# Designing a nanobody against a Clostridium LuxR-family regulator

The target is a LuxR-family bacterial regulatory protein from Clostridium, possibly a single domain of it.

Target sequence: MKENKELFWDATIEDVKRGFTEDEDSYKCIICEEDFTKGRIYEIDNMLFDAKKATEIHIGKKHGSTLEYLLNMNTSFTGLTEVQRELLLLISSGLSDKDIAKKLGVANSTIRNHRYKLREKEKQARMFLAIMELLSNGTNK

Starting nanobody (the binder), numbered sequentially along the chain: EVQLVESGGGVVQPGGSLRLSCVASRIDYVLALVAWYRQTPGNQRDWLATIYGSGLTIYADSVKGRFTVSRDNAKNTVYLQMNSLRPEDTALYYCRDILNDYWGQGTLVTVSS

This is the structural model for those sequences.
Amino acid sequence: MKENKELFWDATIEDVKRGFTEDEDSYKCIICEEDFTKGRIYEIDNMLFDAKKATEIHIGKKHGSTLEYLLNMNTSFTGLTEVQRELLLLISSGLSDKDIAKKLGVANSTIRNHRYKLREKEKQARMFLAIMELLSNGTNK
Amino acid sequence: EVQLVESGGGVVQPGGSLRLSCVASRIDYVLALVAWYRQTPGNQRDWLATIYGSGLTIYADSVKGRFTVSRDNAKNTVYLQMNSLRPEDTALYYCRDILNDYWGQGTLVTVSS
């Protein structure tokens, strides 16, 4: 039997992005672990929805978005620095780089450099994931 | 496909107030991360404010203290309350769903004496 936090660690990237996992009988919110049973009809705001749509609505109403949840997580889970978290929050707000630079009191080139470093972090994460997948698929423990 | 729909624009005198609303065209689409922008002719859209699903808000300095963004999750609606309006606030106002990059057609606000 899995503990609550292991659902998050075992989720695929796509499950994390959409905010829920699926098994034979149900969808489960990755954030609060609420179950939505396949074949059951859910009533939300006087409208009827299947389990998958009910799960999506639940996430939006209870948690806002998985992006918001991830940005607010303990940095030990995401590997973000506090500076990176703040910048990603500003980026996610819809501000242009010019306006972000103005708000932070820095040059535009500083924001461009931060974006470059975040892209490099993403590349490194993809390479690390590939290494770990190769180790688990056909190699010793 | 999802479209956003702004409403509440109109003509108001300087110092007046208006409340804009933003909804999604589909009832099953939850507005989670919404920003407000405005645009004057010949200019790029200017960001004004953003509200997150949690209710966290951030504002442009140009509107801080005068504009308030809020949400009503039961109605799946985001609002922009505009107070102490000035002639320079005259613009076409848009809401945007940041996560999926959906925009509305805009609602016109005119501030003139």

All structures and binding outcomes here are computed predictions, not measured results.

## Step 1

Q: What happens with V30I and A32V in CDR1, plus I58W in CDR2?

A: The variant ranks worse and is dropped. Originally, binder Val30 rests against target Ile57 and Gly60, Ala32 grazes target Gly64 and Ser65, and Ile58 meets target Ser93. All three grow, so crowding is possible, but no reliable pose emerges to show it.

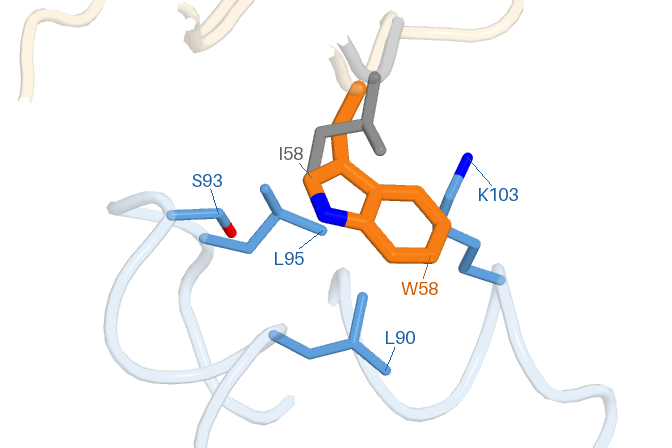
I58W near target Leu90, Ser93, Leu95 and Lys103, with the old side chain gray, the new one orange and target residues blue. Dashes in these pictures mark polar contacts in a single prediction; a bond that most other predictions lack is treated as absent in the text.

## Step 2

Q: How does L33I in CDR1 fare with Y52L in CDR2?

A: The calculation favors the pair, which becomes the parent sequence. Binder residue 33 still touches target Ser92. Leu52 keeps tyrosine's packing against target Glu68 and Leu89 but loses its hydrogen bonds to Ser92 and the Leu89 backbone. Binder Asp28 also loses its salt bridge to target Lys53, and binder Ile58 its packing on target Ser93. These losses leave the gain unexplained.

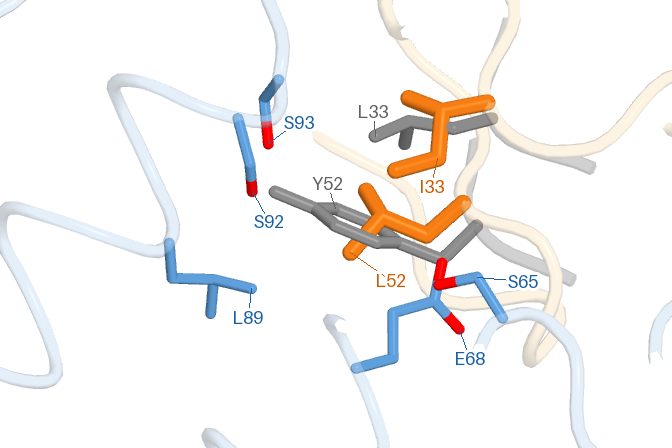
Y52L and L33I beside target Glu68, Leu89 and Ser92.

## Step 3

Q: What about Y59A in CDR2 with R96L in CDR3?

A: This scores far below the parent sequence and is discarded. Binder Tyr59 hydrogen-bonds through its backbone to target Lys103, while Arg96 only brushes target Gly94. Alanine could make the same backbone bond, and the variant's placement is too uncertain to reveal the cause.

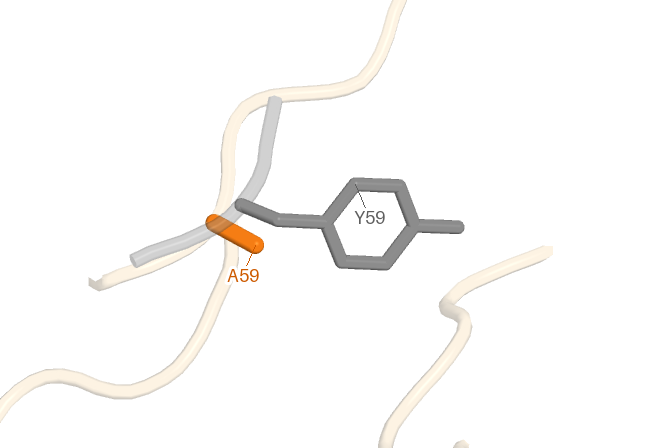
Y59A, with no target residue close enough to draw.

## Step 4

Q: How do I33F and Y59D compare with the parent sequence?

A: They rank much worse and are left behind. A large ring replaces binder Ile33 next to target Ser92, and a negative charge replaces the aromatic Tyr59. Either might disturb the fit, but the model finds no dependable pose.

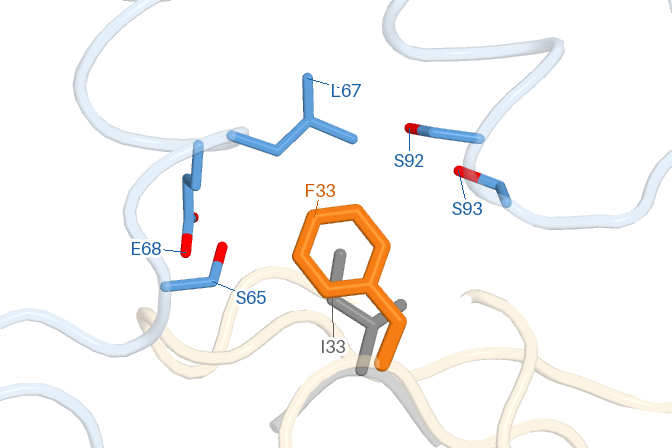
I33F near target Leu67, Glu68 and Ser92.

## Step 5

Q: What follows from D28S in CDR1, with G53Y and L56T in CDR2?

A: The set is computed to be strongly unfavorable and is not kept. In the parent sequence, binder Asp28 lies against target Phe49 and Lys53, Gly53 makes a backbone hydrogen bond to target Glu68, and Leu56 skims target Leu89. Tyrosine may be too large for glycine's place, though the new arrangement is unresolved.

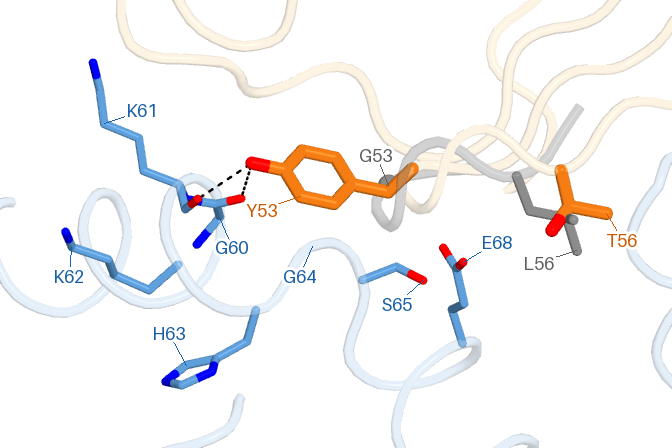
G53Y and L56T near target His63, Gly64 and Glu68.

## Step 6

Q: And L56T paired with I33Y?

A: The variant scores below the parent sequence, which stays. Again a ring replaces the binder's isoleucine beside target Ser92, while position 56, which had little contact, turns polar. Without a trustworthy pose, neither can be blamed.

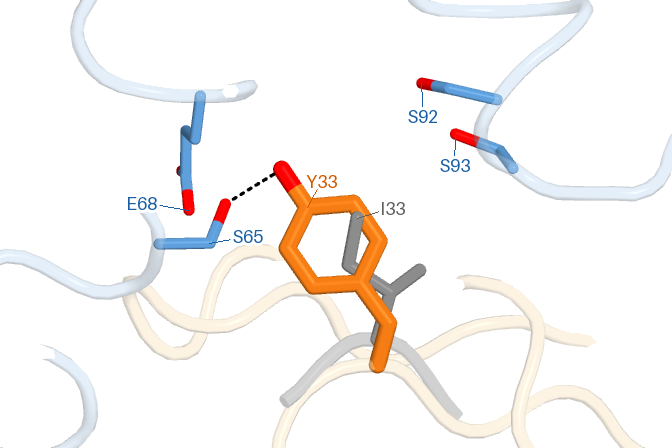
I33Y beside target Ser65, Glu68 and Ser92.

## Step 7

Q: What do V30I, L52Y and the CDR3 substitution I98T do together?

A: They rank far better and form the new parent sequence. Binder Ile30 reaches target Gly60 as well as Ile57. Tyr52 adds packing with target Ser93 and regains its bond to the Leu89 backbone. Thr98 stays against target Ser93 and Gly94 and hydrogen-bonds to the Ser92 backbone, which isoleucine's side chain cannot do.

The binder's Asp28 salt bridge also returns, and its Leu99 meets target Leu67. Any of these may contribute.

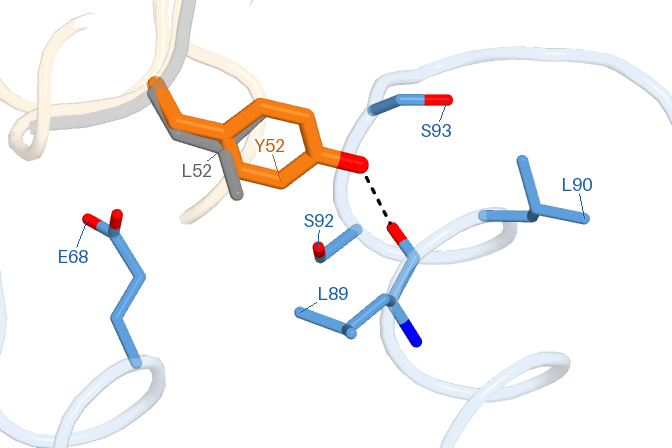
L52Y among target Glu68, Leu89, Ser92 and Ser93.

## Step 8

Q: Where do T50S and G53N in CDR2, plus R96Y, leave the design?

A: Far below the parent sequence, so they are dropped. Binder Ser50 preserves threonine's packing and hydrogen bond at target Ser93. Asn53 keeps the backbone bond to target Glu68 and adds contact with Gly64, while Tyr96 finds no stable partner. Binder Ile58 even gains packing with target Leu95 and Lys103, so the contacts do not explain the decline.

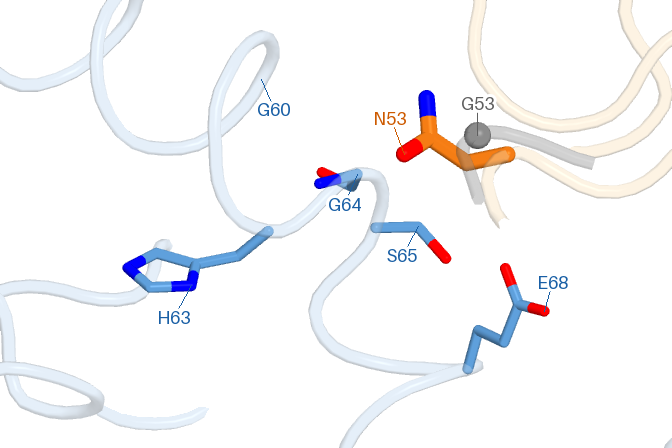
G53N near target Gly64, Ser65 and Glu68.

## Step 9

Q: What is the effect of Y59F with T98I?

A: The calculation strongly disfavors them, and neither is kept. Each removes a binder hydroxyl. Thr98 bonds to the target's Ser92 backbone, whereas Tyr59 uses its own backbone to reach target Lys103. That makes T98I the likelier cause, but the pose is uncertain and neither is tested alone.

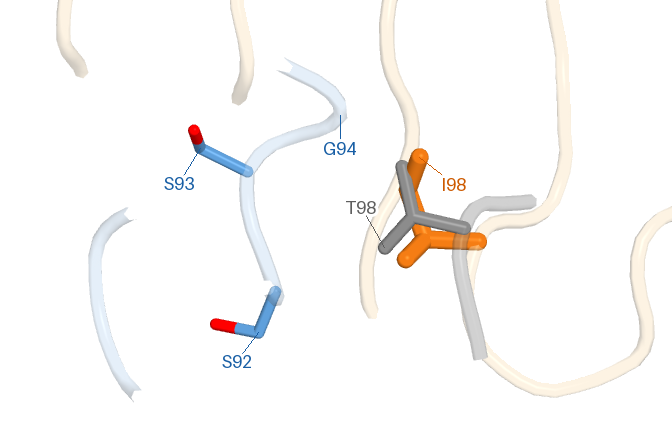
T98I beside target Ser92, Ser93 and Gly94.

## Step 10

Q: How do I33L, G53S and T98S perform?

A: They rank much worse and are set aside. Binder Leu33 trades contact with target Glu68 for Ser93, and Ser98 shifts its hydrogen bond from the target's Ser92 backbone to that of Ser93. Ser53 touches target Gly64 and adds a bond to Glu68, but binder Ser54 loses both its bonds to that glutamate. The added hydroxyl may displace its neighbor.

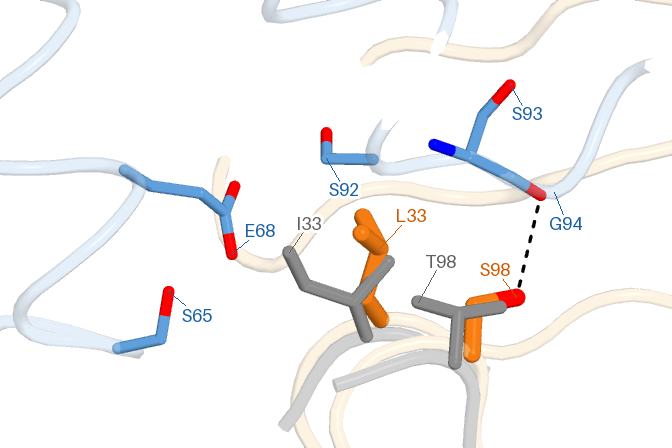
I33L and T98S near target Glu68, Ser92, Ser93 and Gly94.

## Step 11

Q: What if I27R in CDR1 accompanies I33L and I58K?

A: This is computed to be highly unfavorable, and the parent sequence stands. Binder Ile27 lies against target Met47, Ile33 against target Glu68 and Ser92, and Ile58 lightly against target Leu90, Ser93 and Leu95. Charges may suit the nonpolar partners poorly, although the variant cannot be placed reliably.

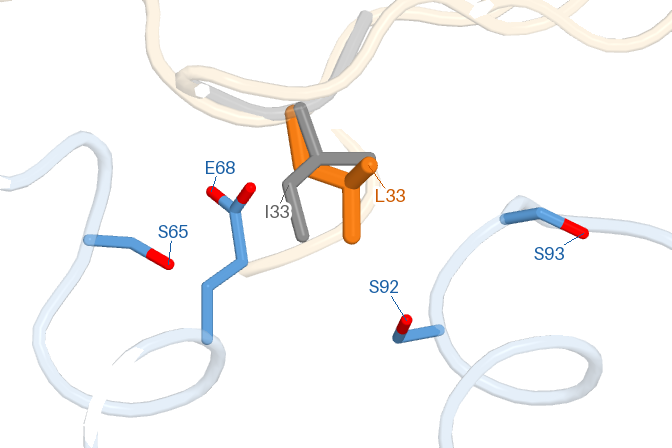
I33L, overlaid on the earlier design's pose, near target Glu68 and Ser92.

## Step 12

Q: What comes of Y52L with S54T, both in CDR2?

A: The pair scores above the parent sequence and replaces it. Binder Leu52 holds on to target Glu68 and Leu89, giving up Ser93 and the bond to the Leu89 backbone. Thr54 keeps both of serine's hydrogen bonds to Glu68 and adds packing against it, plausibly through its extra methyl group. Binder framework residue Trp47 gains contact with target Asp99. Neither substitution can be credited alone.

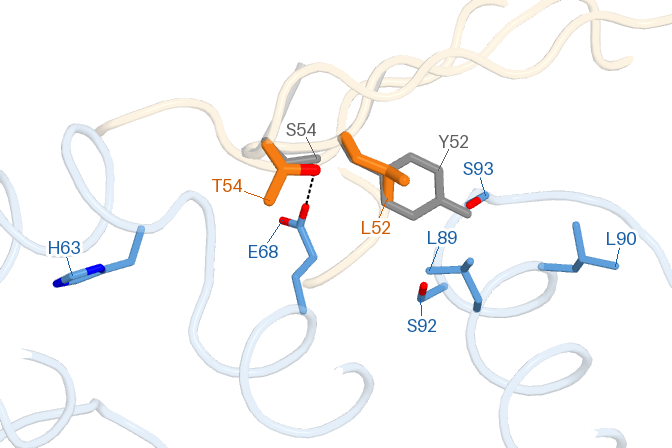
Y52L and S54T around target Glu68 and Leu89.

## Step 13

Q: How does D28S fare alongside L52F?

A: It ranks worse, and both are dropped. Binder Ser28 still touches target Phe49 and Lys53 but lacks the charge for a salt bridge. Phe52 adds contact with target Ser93, while binder Trp47 loses target Asp99. The missing salt bridge may account for part of the decline.

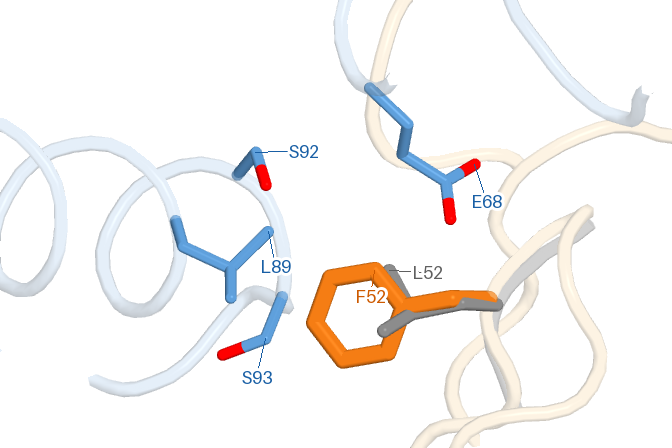
L52F beside target Glu68, Leu89 and Ser93.

## Step 14

Q: What about I33F combined with G53K?

A: The combination is heavily disfavored by the calculation and is discarded. Binder Phe33 adds target Leu89 to its contacts. Lys53 of the binder, despite its positive charge, forms no salt bridge with target Glu68 and lies against Gly64. Binder positions 53 and 54 both lose their backbone bonds to Glu68, suggesting a disturbed loop.

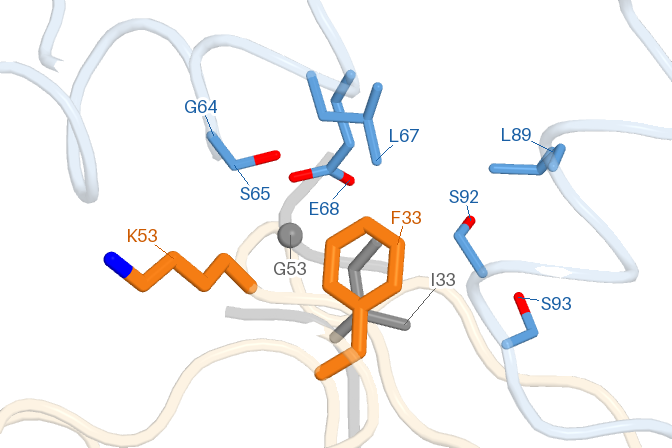
I33F and G53K near target Gly64, Glu68, Leu89 and Ser92.

## Step 15

Q: Where do I27L, L52K and I58S rank?

A: Far worse than the parent sequence, which remains. They reshape the binder's contact with target Met47, put a charge where Leu52 meets target Glu68 and Leu89, and shrink the lightly engaged Ile58. Lysine could in principle pair with Glu68, but no convincing pose supports that.

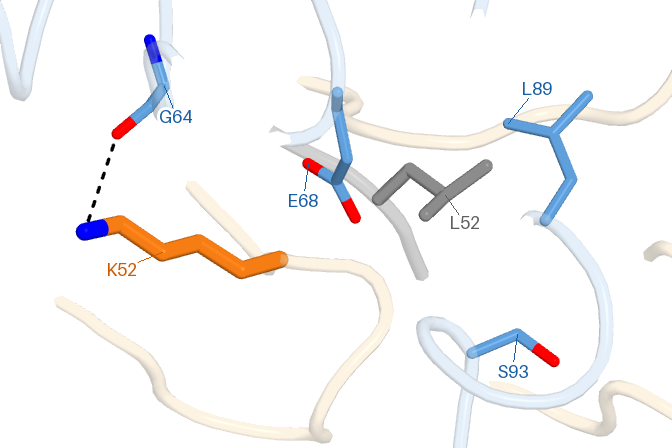
L52K near target Glu68, Leu89 and Ser93.

## Step 16

Q: What happens with A35T in CDR1 and G53R?

A: The variant scores far below the parent sequence and is not retained. Binder Ala35 only grazes target Ser93, while Gly53 bonds to target Glu68 through its backbone. The pose is unresolved, but every replacement of Gly53 has accompanied a steep decline, hinting that the loop needs glycine's small size or flexibility.

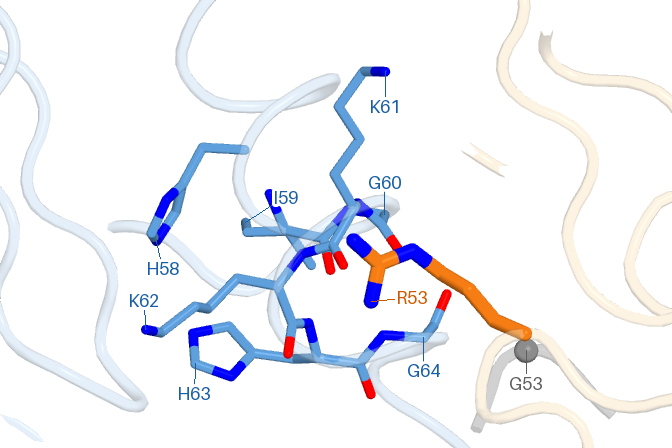
G53R, overlaid on the earlier design's pose, near target Gly60, His63 and Gly64.

## Step 17

Q: How does I30L do with L52F?

A: The pair is computed to be unfavorable and is dropped. Binder Leu30 keeps target Ile57 but exchanges Gly60 for Lys53 and Glu56. As in step 13, Phe52 gains target Ser93 while binder Trp47 loses target Asp99. Binder Tyr59 also loses its bond to target Lys103, so a small shift across the interface may be responsible.

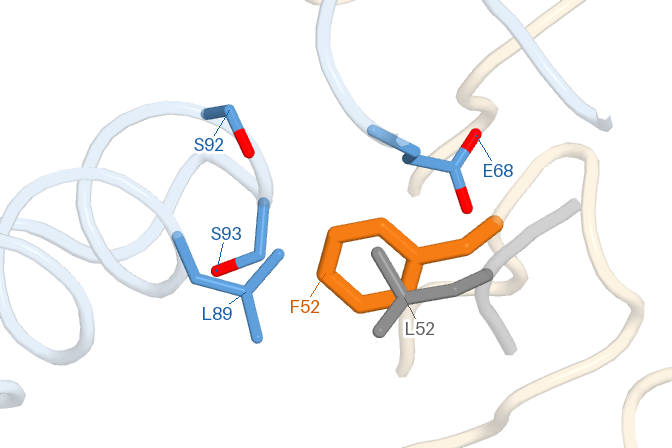
L52F among target Glu68, Leu89, Ser92 and Ser93.

## What the target wants

The best design comes from step 12 and carries V30I, L33I, Y52L, S54T and I98T. It ranks far better than the start, with a confidently predicted interface.

Final sequence: EVQLVESGGGVVQPGGSLRLSCVASRIDYILAIVAWYRQTPGNQRDWLATILGTGLTIYADSVKGRFTVSRDNAKNTVYLQMNSLRPEDTALYYCRDTLNDYWGQGTLVTVSS

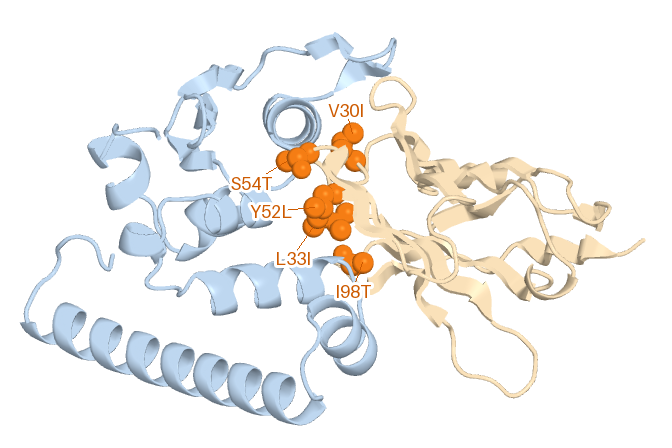
The final complex, with the target pale blue, the binder pale orange and side chains that differ from the start as orange spheres.

In the binder's CDR1, the predictions favor isoleucine at 27 against target Met47, at 30 against Ile57 and Gly60, and at 33 against Glu68 and Ser92, with Asp28 pairing with target Lys53.

In CDR2, they favor Gly53 and Thr54 bonding to target Glu68, and leucine at 52 against Glu68 and Leu89, although tyrosine also appears there in a much improved design. Binder Thr50 and Thr98 offer small hydroxyl-bearing side chains to the target backbone at Ser93 and Ser92.

Binder Tyr37, Trp47, Tyr59 and Asn73 complete the modelled interface, meeting target Gly94, Leu95 and Asp99, Lys103, and Lys61 respectively.

The predictions weigh against replacing binder Gly53 or Tyr59, rings at 33, phenylalanine at 52, serine at 28, and positive charges at 27, 52 or 58. Because substitutions always came in groups, these preferences are inferences, best supported where a pattern recurs, as at Gly53.